The target is a DUF6455 domain-containing protein from Shimia gijangensis.

Target sequence, its residues cited without a prefix: MKDVKKPKGYIGLMERMAEHMGIDLTQCQDELGISPFTIERMMEKCSACGESADCVSILSQPQTADSEQPPSYCCNRKVLMHLARSTAKSD

Starting antibody Fv, numbered sequentially along its heavy (H:) and light (L:) chains: VH: EVQLVESGAEVKKPGASVKVSCKASGYTFIGHFIHWVRQAPGQRLEWMGWINPYDGRTKYSQKFQDRVTITRDTSASTAYMELSSLRSEDTAIYYCARLVSDLDFETARITALTLDYWGQGTLVTVSS VL: QSALTQPASVSGSPGQSITISCTGTSSEIGDHDYVSWFQQHPGKAPKLMLYDVSKRASGVSSRFSGSKSGNTASLTISGLQAEDEADYYCSSLAKKGRWVFGGGTKLTVL

Modelled complex:
């Protein structure tokens, strides 16, 4: 993820949310062949989010049972939840 | 018009190595994984591994992981597969194939995940 | 890594329909829809026919259709023609980002 072109002003909240949810985005990319351009679009959606202050507050708290779901306002909510299901493998 | 053009046929002796190239054109090379698949005469297709050309990360079949190395040159839009310690049973046609993986943000699903374009194949013959 | 299970051969007469099965584990077939079918004529590279179980690749005849039930995916070819005589392979995702192909099915049109 660090080598993907990042939107101006992007502060990394998409990656932090994935980590908070227990998602390994690199493993998702490998297993599903996700292109770097798809990752760029996820970052663009996140950088345009109007709820970054609340998102930072959630991410600053310890993980809980609710950490497995992103906030309802997250622009990447459906995709992140799909990736969590696709990579939640026993191995 | 997407194309994958592989290097020419090779004849090798047991114990040697072979490096097959796969030159891509007609699309953005770094945006699609490249898979390598082989087929011995009269045999099934056998997956060998893939490379993500964006960052060079690879995954190999367990069968080949000790002998295969997949690389790329992004400036040449070319992927490579090198197989070492060749045996007669490595005689096969070696294919490269492009992975398409399209994420639909409305449905949150991968709407295509497949090998849509293939190279013409490279025959590697291993004989003493 | 085991191959997905396909019948070794199938046959049919021109105009008939045939079905080729492809069976794997739940992690290979049942739990996701990333199943593809490839046609291979002698001396040629494989050609993508279907992906995501049932979606036809560009330019592929509507005579080719696909479905899945449980851990078995199926390719159905209706209105068989002589040009359909070929080997057919399914593929799917395996664990840890690996891929798997079926053992292949030789279709004979008599």
């Amino acid at each position: 993820m660090k080598d993907v072109k990042k939107p101006k002003g992007y502060i990394g909240l998409m990656e932090r949310m994935a980590e908070h949810m227990g998602i390994d985005l690199t493993q998702c990319q490998d297993e599903l062949g996700i292109s770097p351009f798809t990752i760029e679009r996820m970052m663009e959606k996140c950088s345009a989010c109007g709820e970054s202050a609340d998102c930072v507050s959630i991410l600053s708290q310890p993980q809980t049972a609710d950490s497995e779901q992103p906030p309802s306002y997250c622009c990447n909510r459906k995709v992140l939840m799909h990736l969590a299901r696709s990579t939640a493998k026993s191995d | 018009e997407v194309q994958l053009v592989e290097s020419g046929a090779e004849v090798k002796k047991p114990g040697a190595s072979v490096k097959v190239s796969c030159k891509a054109s007609g699309y953005t090379f770094i945006g699609h994984f490249i898979h390598w698949v082989r087929q011995a005469p009269g045999q099934r297709l056998e997956w060998m591994g893939w490379i993500n050309p964006y960052d060079g990360r690879t995954k190999y079949s367990q069968k080949f992981q000790d002998r295969v190395t997949i690389t790329r040159d992004t400036s040449a839009s070319t992927a490579y597969m090198e197989l070492s310690s060749l045996r007669s049973e490595d005689t096969a046609i070696y294919y490269c194939a492009r992975l398409v993986s399209d994420l639909d943000f409305e449905t949150a699903r991968i709407t295509a995940l497949t090998l849509d374009y293939w190279g013409q194949g490279t025959l590697v013959t291993v004989s003493s | 890594q085991s191959a997905l299970t396909q019948p070794a051969s199938v046959s049919g007469s021109p105009g008939q329909s045939i079905t080729i099965s492809c069976t794997g584990t739940s992690s290979e077939i049942g739990d996701h829809d990333y199943v593809s079918w490839f046609q291979q004529h002698p001396g040629k590279a494989p050609k993508l026919m279907l992906y995501d179980v049932s979606k036809r690749a560009s330019g592929v005849s509507s005579r080719f259709s696909g479905s899945k039930s449980g851990n078995t995916a199926s390719l159905t070819i209706s209105g068989l023609q002589a040009e359909d005589e070929a080997d057919y392979y399914c593929s799917s995702l395996a664990k840890k980002g690996r891929w798997v192909f079926g053992g292949g099915t030789k279709l004979t049109v008599l």

All structures and binding effects here are predictions from computer-built interfaces, not measurements.

## Trial 1: H:I110T and L:G97I

With H:I110T and L:G97I, predicted binding is reduced. H:Ile110 in CDR-H3 only grazes Leu32 and His82, whereas threonine hydrogen-bonds to His82. In CDR-L3, isoleucine fills in against Asp30 and Glu31, which glycine hardly reaches. Covering those carboxylates with hydrocarbon may cost more than the new bond returns.

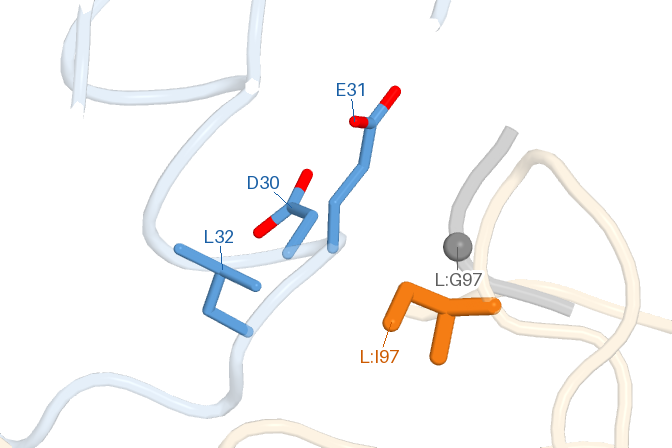
L:G97I beside Asp30, Glu31 and Leu32, with the old side chain gray, the new one orange and target residues blue. In every panel, a dashed line is a polar contact in that particular model; the description keeps to bonds found in a majority of the models.

## Trial 2: H:Y54E and H:R57Y

Predicted affinity falls sharply with H:Y54E and H:R57Y, both in CDR-H2. H:Tyr54 normally lies against Asp3, Val4 and Pro36, hydrogen-bonding to the backbone of the first two, while H:Arg57 salt-bridges Asp30. The variant cannot be placed reliably. Adding an acid and removing a base near two target aspartates is probably unfavorable.

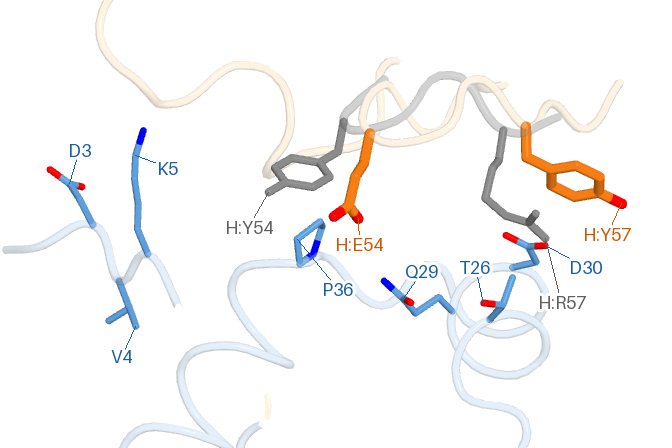
H:Y54E and H:R57Y with Asp3, Val4, Asp30 and Pro36.

## Trial 3: H:F33L and H:L113V

The pair H:F33L and H:L113V is far inferior by the score. In the working design, H:Phe33 of CDR-H1 covers Asp30 and Gly33, and H:Leu113 of CDR-H3 meets Leu32. Both replacements are smaller and may leave this stretch underfilled, though no dependable binding geometry emerges to confirm it.

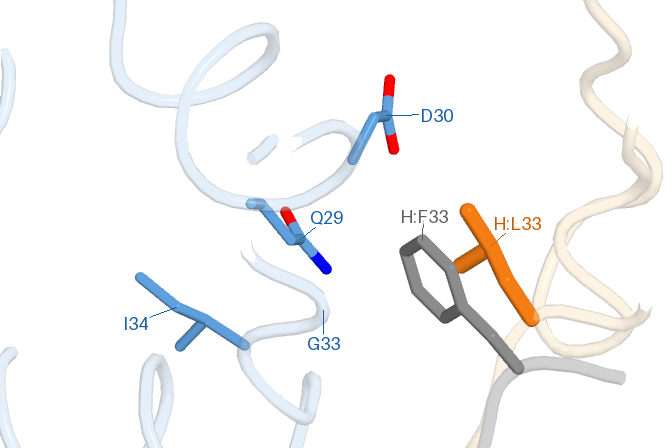
H:F33L near Asp30 and Gly33.

## Trial 4: H:L99V and H:I110R

Combining H:L99V with H:I110R greatly reduces predicted binding. Valine loses the contact that H:Leu99 makes with Gly33, and arginine engages Leu32 and His82 no better than isoleucine. H:Leu103 and H:Ala108 also come away from Val79, suggesting a wider loosening of CDR-H3.

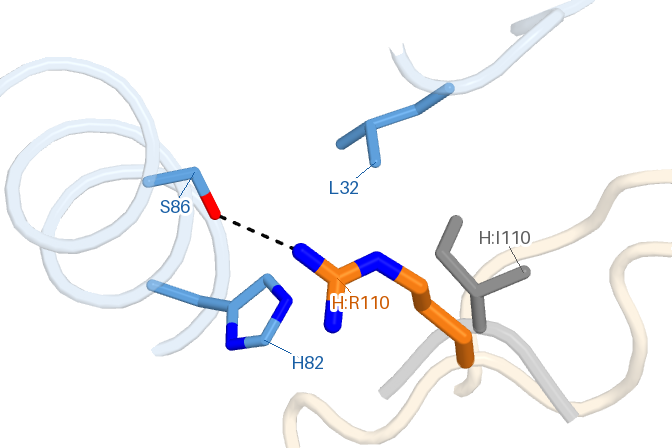
H:I110R near Leu32 and His82.

## Trial 5: H:G31S and H:Y54I

On introducing H:G31S and H:Y54I, predicted affinity falls. Serine in CDR-H1 gains a firmer contact with Phe37 than glycine has. Isoleucine keeps Asp3 and Pro36 but gives up Val4 and both of the tyrosine's hydrogen bonds, which may outweigh that gain.

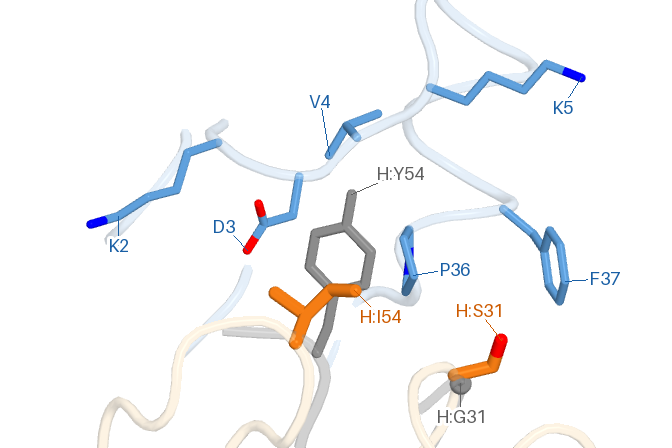
H:Y54I and H:G31S with Asp3, Val4, Pro36 and Phe37.

## Trial 6: H:L103I and H:I110V

H:L103I with H:I110V leaves predicted binding essentially unchanged. Isoleucine at H:103 preserves the contacts with Thr38 and Val79 and adds Ile34, while valine settles against Leu32. These nonpolar surfaces seem to tolerate modest reshaping, but the starting sequence remains the working design.

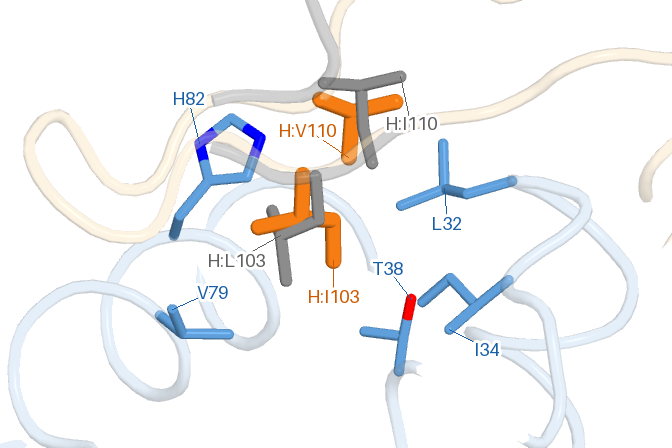
H:L103I and H:I110V among Leu32, Ile34, Thr38 and Val79.

## Trial 7: H:F105P and L:G97N

A variant carrying H:F105P and L:G97N is inferior by the score. The H:Phe105 ring in CDR-H3 spans Thr38, Arg41, Met42, Lys45 and Val79, of which proline retains only Arg41 and Met42. Asparagine contacts Glu31, L:Lys96 gains a salt bridge to it, and the H:Gly31 backbone bonds to Ser35. These additions apparently cannot replace the broad aromatic contact.

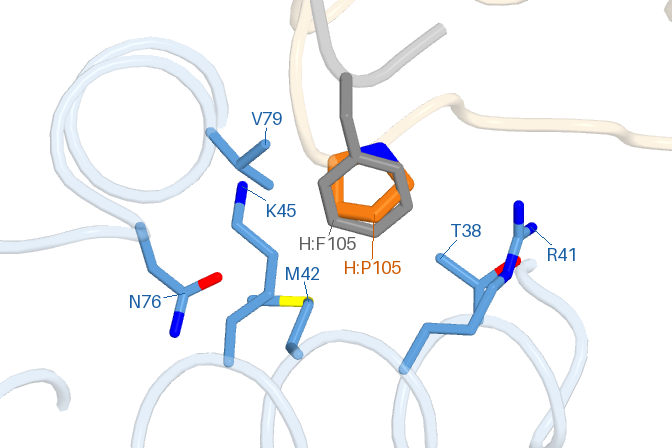
H:F105P against Thr38, Arg41, Met42, Lys45 and Val79.

## Trial 8: H:G31S and H:F33Y

With H:G31S and H:F33Y, predicted binding is improved. Serine again meets Phe37. Where phenylalanine simply rests against Asp30 and Gly33, tyrosine hydrogen-bonds to Asp30 and touches Pro36, plausibly because its hydroxyl offers the carboxylate a partner. H:Ser101 gains a bond to the Gly33 backbone, although H:Tyr54 leaves Asp3 and H:Thr28 leaves Phe37. Both substitutions enter the working design.

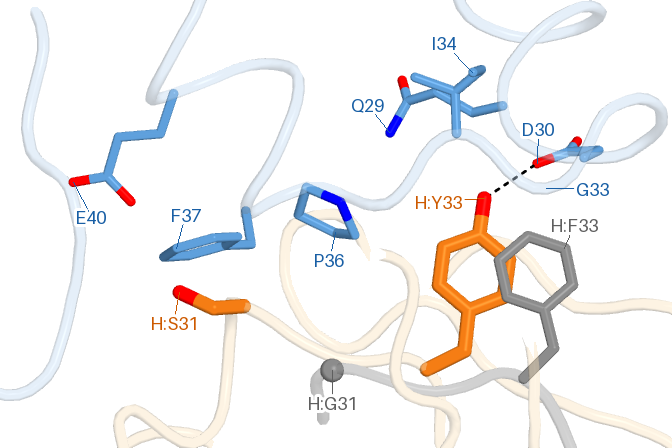
H:F33Y and H:G31S with Asp30, Gly33, Pro36 and Phe37.

## Trial 9: H:A108S and L:G97R

Predicted affinity drops steeply with H:A108S and L:G97R. Serine keeps the alanine's contacts with Lys78 and Val79 but loses His82. Arginine reaches Asp30 and Glu31 without forming a salt bridge, despite the complementary charge. The binder also shifts, breaking the H:Glu106 backbone bond to Lys78, so the added bulk may be displacing it.

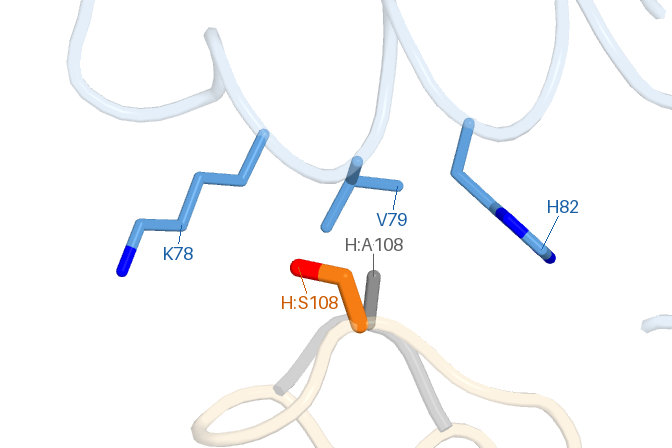
H:A108S beside Lys78, Val79 and His82.

## Trial 10: H:Y33F and H:S101A

Together, H:Y33F and H:S101A strongly reduce predicted binding. They remove the hydroxyls that bond to Asp30 and the Gly33 backbone, and the binder's position becomes uncertain. Since the starting design docks with phenylalanine at H:33, suspicion falls on the loss of H:Ser101 in CDR-H3, though that substitution is not tested alone.

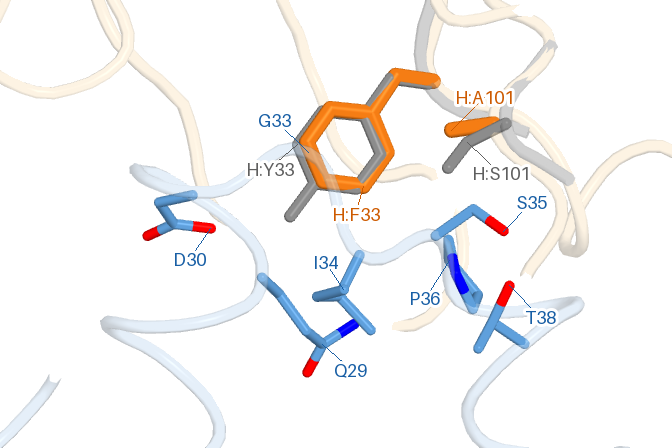
H:Y33F and H:S101A laid onto the earlier design's pose, near Asp30, Gly33 and Ser35.

## Trial 11: H:I110L and L:G97K

H:I110L plus L:G97K proves markedly inferior by the score. H:Ile110 by now touches Gly33 and Ile34, and leucine keeps only Ile34. Lysine finds no lasting partner despite the nearby acids, and H:Tyr54 slips off Pro36. These modest changes do not readily explain so large a decline.

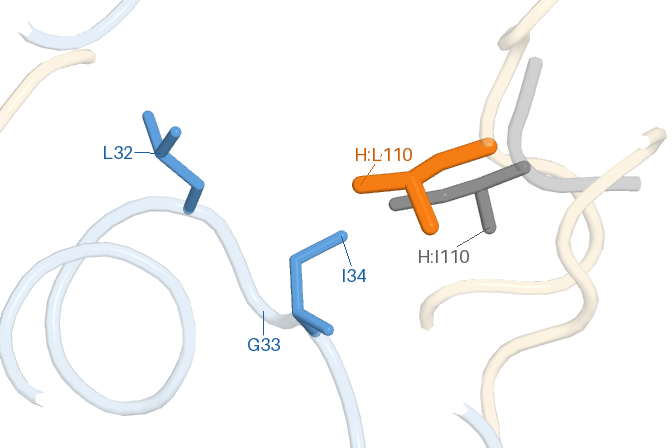
H:I110L near Leu32, Gly33 and Ile34.

## Trial 12: H:H32S and H:R57K

After H:H32S and H:R57K, predicted affinity falls a long way. Serine loses the histidine's faint contact with Pro36, while lysine keeps the Asp30 salt bridge but not the arginine's contact with Thr26. H:Tyr33 also leaves Pro36. Charge alone may be insufficient at H:57, or H:His32 may help shape CDR-H1.

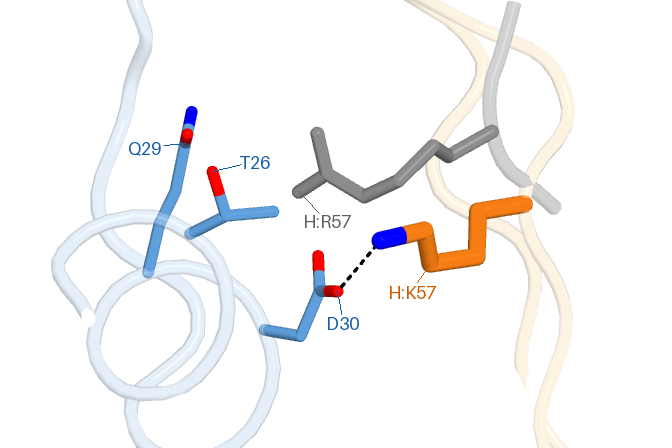
H:R57K with Thr26, Gln29 and Asp30.

## Trial 13: H:E106L and H:A108G

Predicted affinity rises with H:E106L and H:A108G in CDR-H3. Locally, contact actually diminishes: the H:106 backbone bond to Lys78 goes, and glycine only skims Lys78, Val79 and His82. The binder repositions, however, bringing H:Tyr33 against Asp30 and Gly33 and restoring the H:Tyr54 bond to the Asp3 backbone. A more flexible loop may permit better seating overall. The working design takes both substitutions.

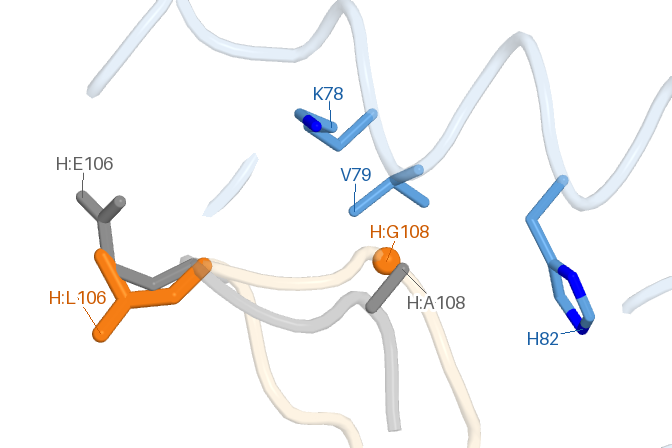
H:A108G and H:E106L beside Lys78, Val79 and His82.

## Trial 14: H:R57K and H:L113M

Pairing H:R57K with H:L113M leaves predicted binding much reduced. Methionine touches Leu32 as leucine does. Lysine still pairs with Asp30, but forfeits the arginine's hydrogen bond to Gln29 and sits near the like-charged Lys2. H:Tyr33 trades its bond to the Asp30 side chain for backbone bonds. Arginine's broad guanidinium probably organizes this site better than a single amine.

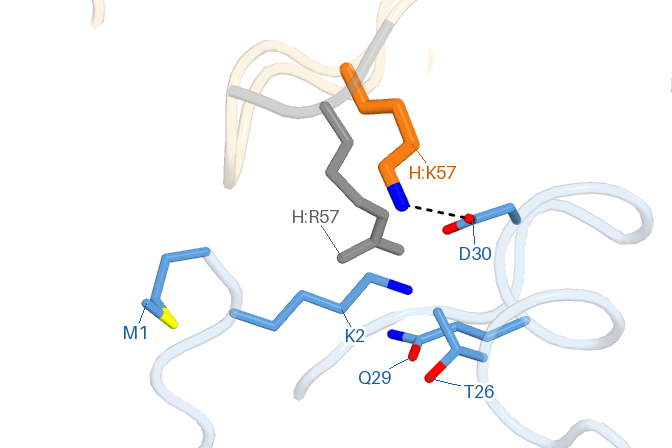
H:R57K among Lys2, Gln29 and Asp30.

## Trial 15: H:N52Y and H:G108D

The H:N52Y and H:G108D variant is far inferior by the score. Tyrosine in CDR-H2 replaces a marginal Gln29 contact with a bond to the Ile34 backbone and contact with Pro36. Aspartate salt-bridges Lys45 and presses against Lys78 and Val79. Yet H:Phe105 loses Thr38 and Met42, and H:Leu99 loses Gly33, so the new interactions seem to come at the expense of established packing.

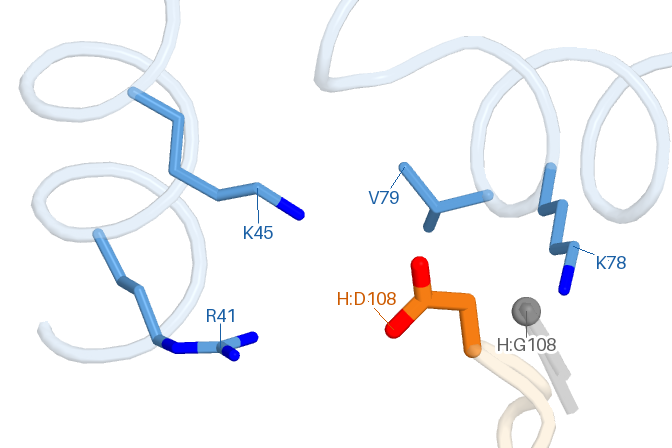
H:G108D with Lys45, Lys78 and Val79.

## Trial 16: H:I30L and H:Y54L

H:I30L with H:Y54L is superior by the score. In CDR-H1, H:Leu30 reaches Phe37, where isoleucine only brushes Pro36. H:Leu54 gives up the tyrosine's hydrogen bond but keeps Asp3, Val4 and Pro36, whereas isoleucine in trial 5 misses Val4. Nonpolar fit may therefore matter more here than the hydroxyl. Both leucines join the working design.

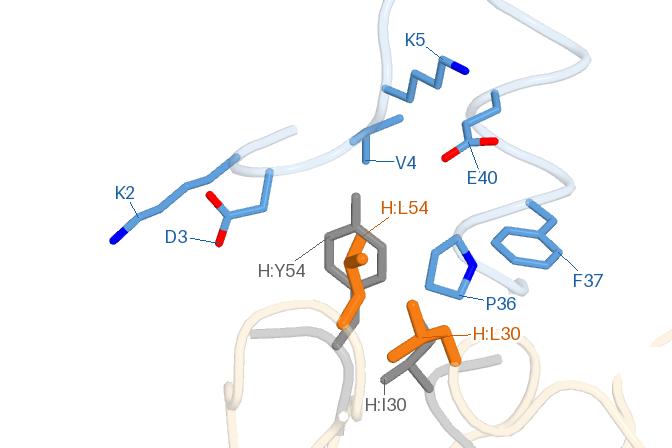
H:Y54L and H:I30L with Asp3, Val4, Pro36 and Phe37.

## Trial 17: H:T28L and L:G97R

With H:T28L and L:G97R, predicted affinity falls substantially. Leucine fails to hold the contact that H:Thr28 of CDR-H1 makes with Phe37. Arginine again lies against Asp30 and Glu31 without a salt bridge, consistent with L:97 being poorly placed to exploit those acids.

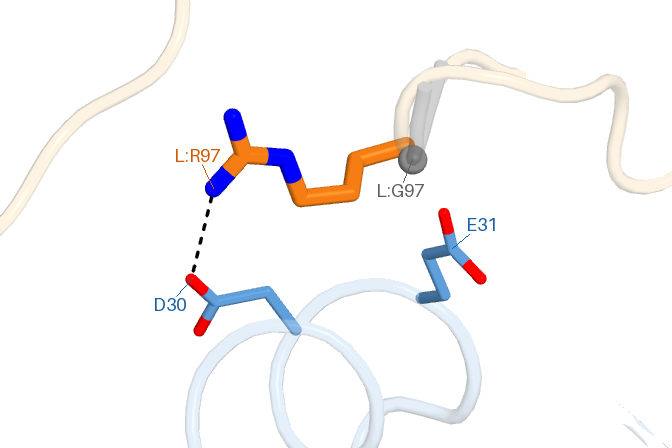
L:G97R beside Asp30 and Glu31.

## Trial 18: H:L99I and L:L93R

Predicted binding is reduced by H:L99I and L:L93R. Arginine in CDR-L3 meets Glu31 more fully than leucine, but forms no ion pair. Isoleucine, like valine earlier, loses Gly33, suggesting that a β-branched side chain at H:99 cannot reach the target as leucine does.

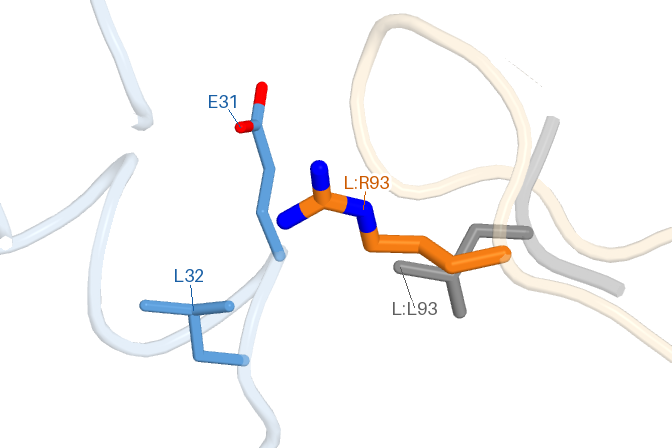
L:L93R near Glu31 and Leu32.

## What the predictions favor

The best design comes from trial 16 and carries H:I30L, H:G31S, H:F33Y, H:Y54L, H:E106L and H:A108G. It is far superior to the start by the score, with a confidently modelled interface.

Final sequence: VH: EVQLVESGAEVKKPGASVKVSCKASGYTFLSHYIHWVRQAPGQRLEWMGWINPLDGRTKYSQKFQDRVTITRDTSASTAYMELSSLRSEDTAIYYCARLVSDLDFLTGRITALTLDYWGQGTLVTVSS VL: QSALTQPASVSGSPGQSITISCTGTSSEIGDHDYVSWFQQHPGKAPKLMLYDVSKRASGVSSRFSGSKSGNTASLTISGLQAEDEADYYCSSLAKKGRWVFGGGTKLTVL

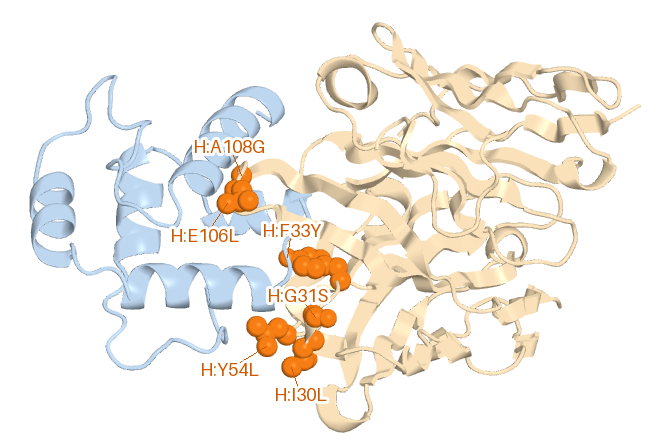
The final complex, with the target pale blue, the binder pale orange and side chains that differ from the start as orange spheres.

Because substitutions come in pairs, preferences at single positions remain inferences. The heavy chain carries nearly all of the interface. Around Asp30, the predictions favor well-placed hydrogen-bond donors: tyrosine at H:33 and arginine at H:57, which also reaches Gln29, with H:Trp50 alongside. The neighboring Leu32 and Gly33 suit close nonpolar contact from H:Leu99, H:Ile110 and H:Leu113, plus a backbone hydrogen bond from H:Ser101.

Phe37 is best served by H:Thr28, H:Leu30 and H:Ser31, and the Val4 and Pro36 patch by leucine at H:54. Across Thr38, Arg41, Met42, Lys45 and Val79, the predictions favor the broad ring of H:Phe105, supported by leucine or isoleucine at H:103, with glycine at H:108 beside leucine at H:106.

They argue against β-branching at H:99, replacing H:Arg57 even with lysine, polar side chains at H:108, and enlarging L:Gly97. Bases added to CDR-L3 never form a salt bridge, and extra contacts elsewhere are not predicted to pay when they disturb the existing fit.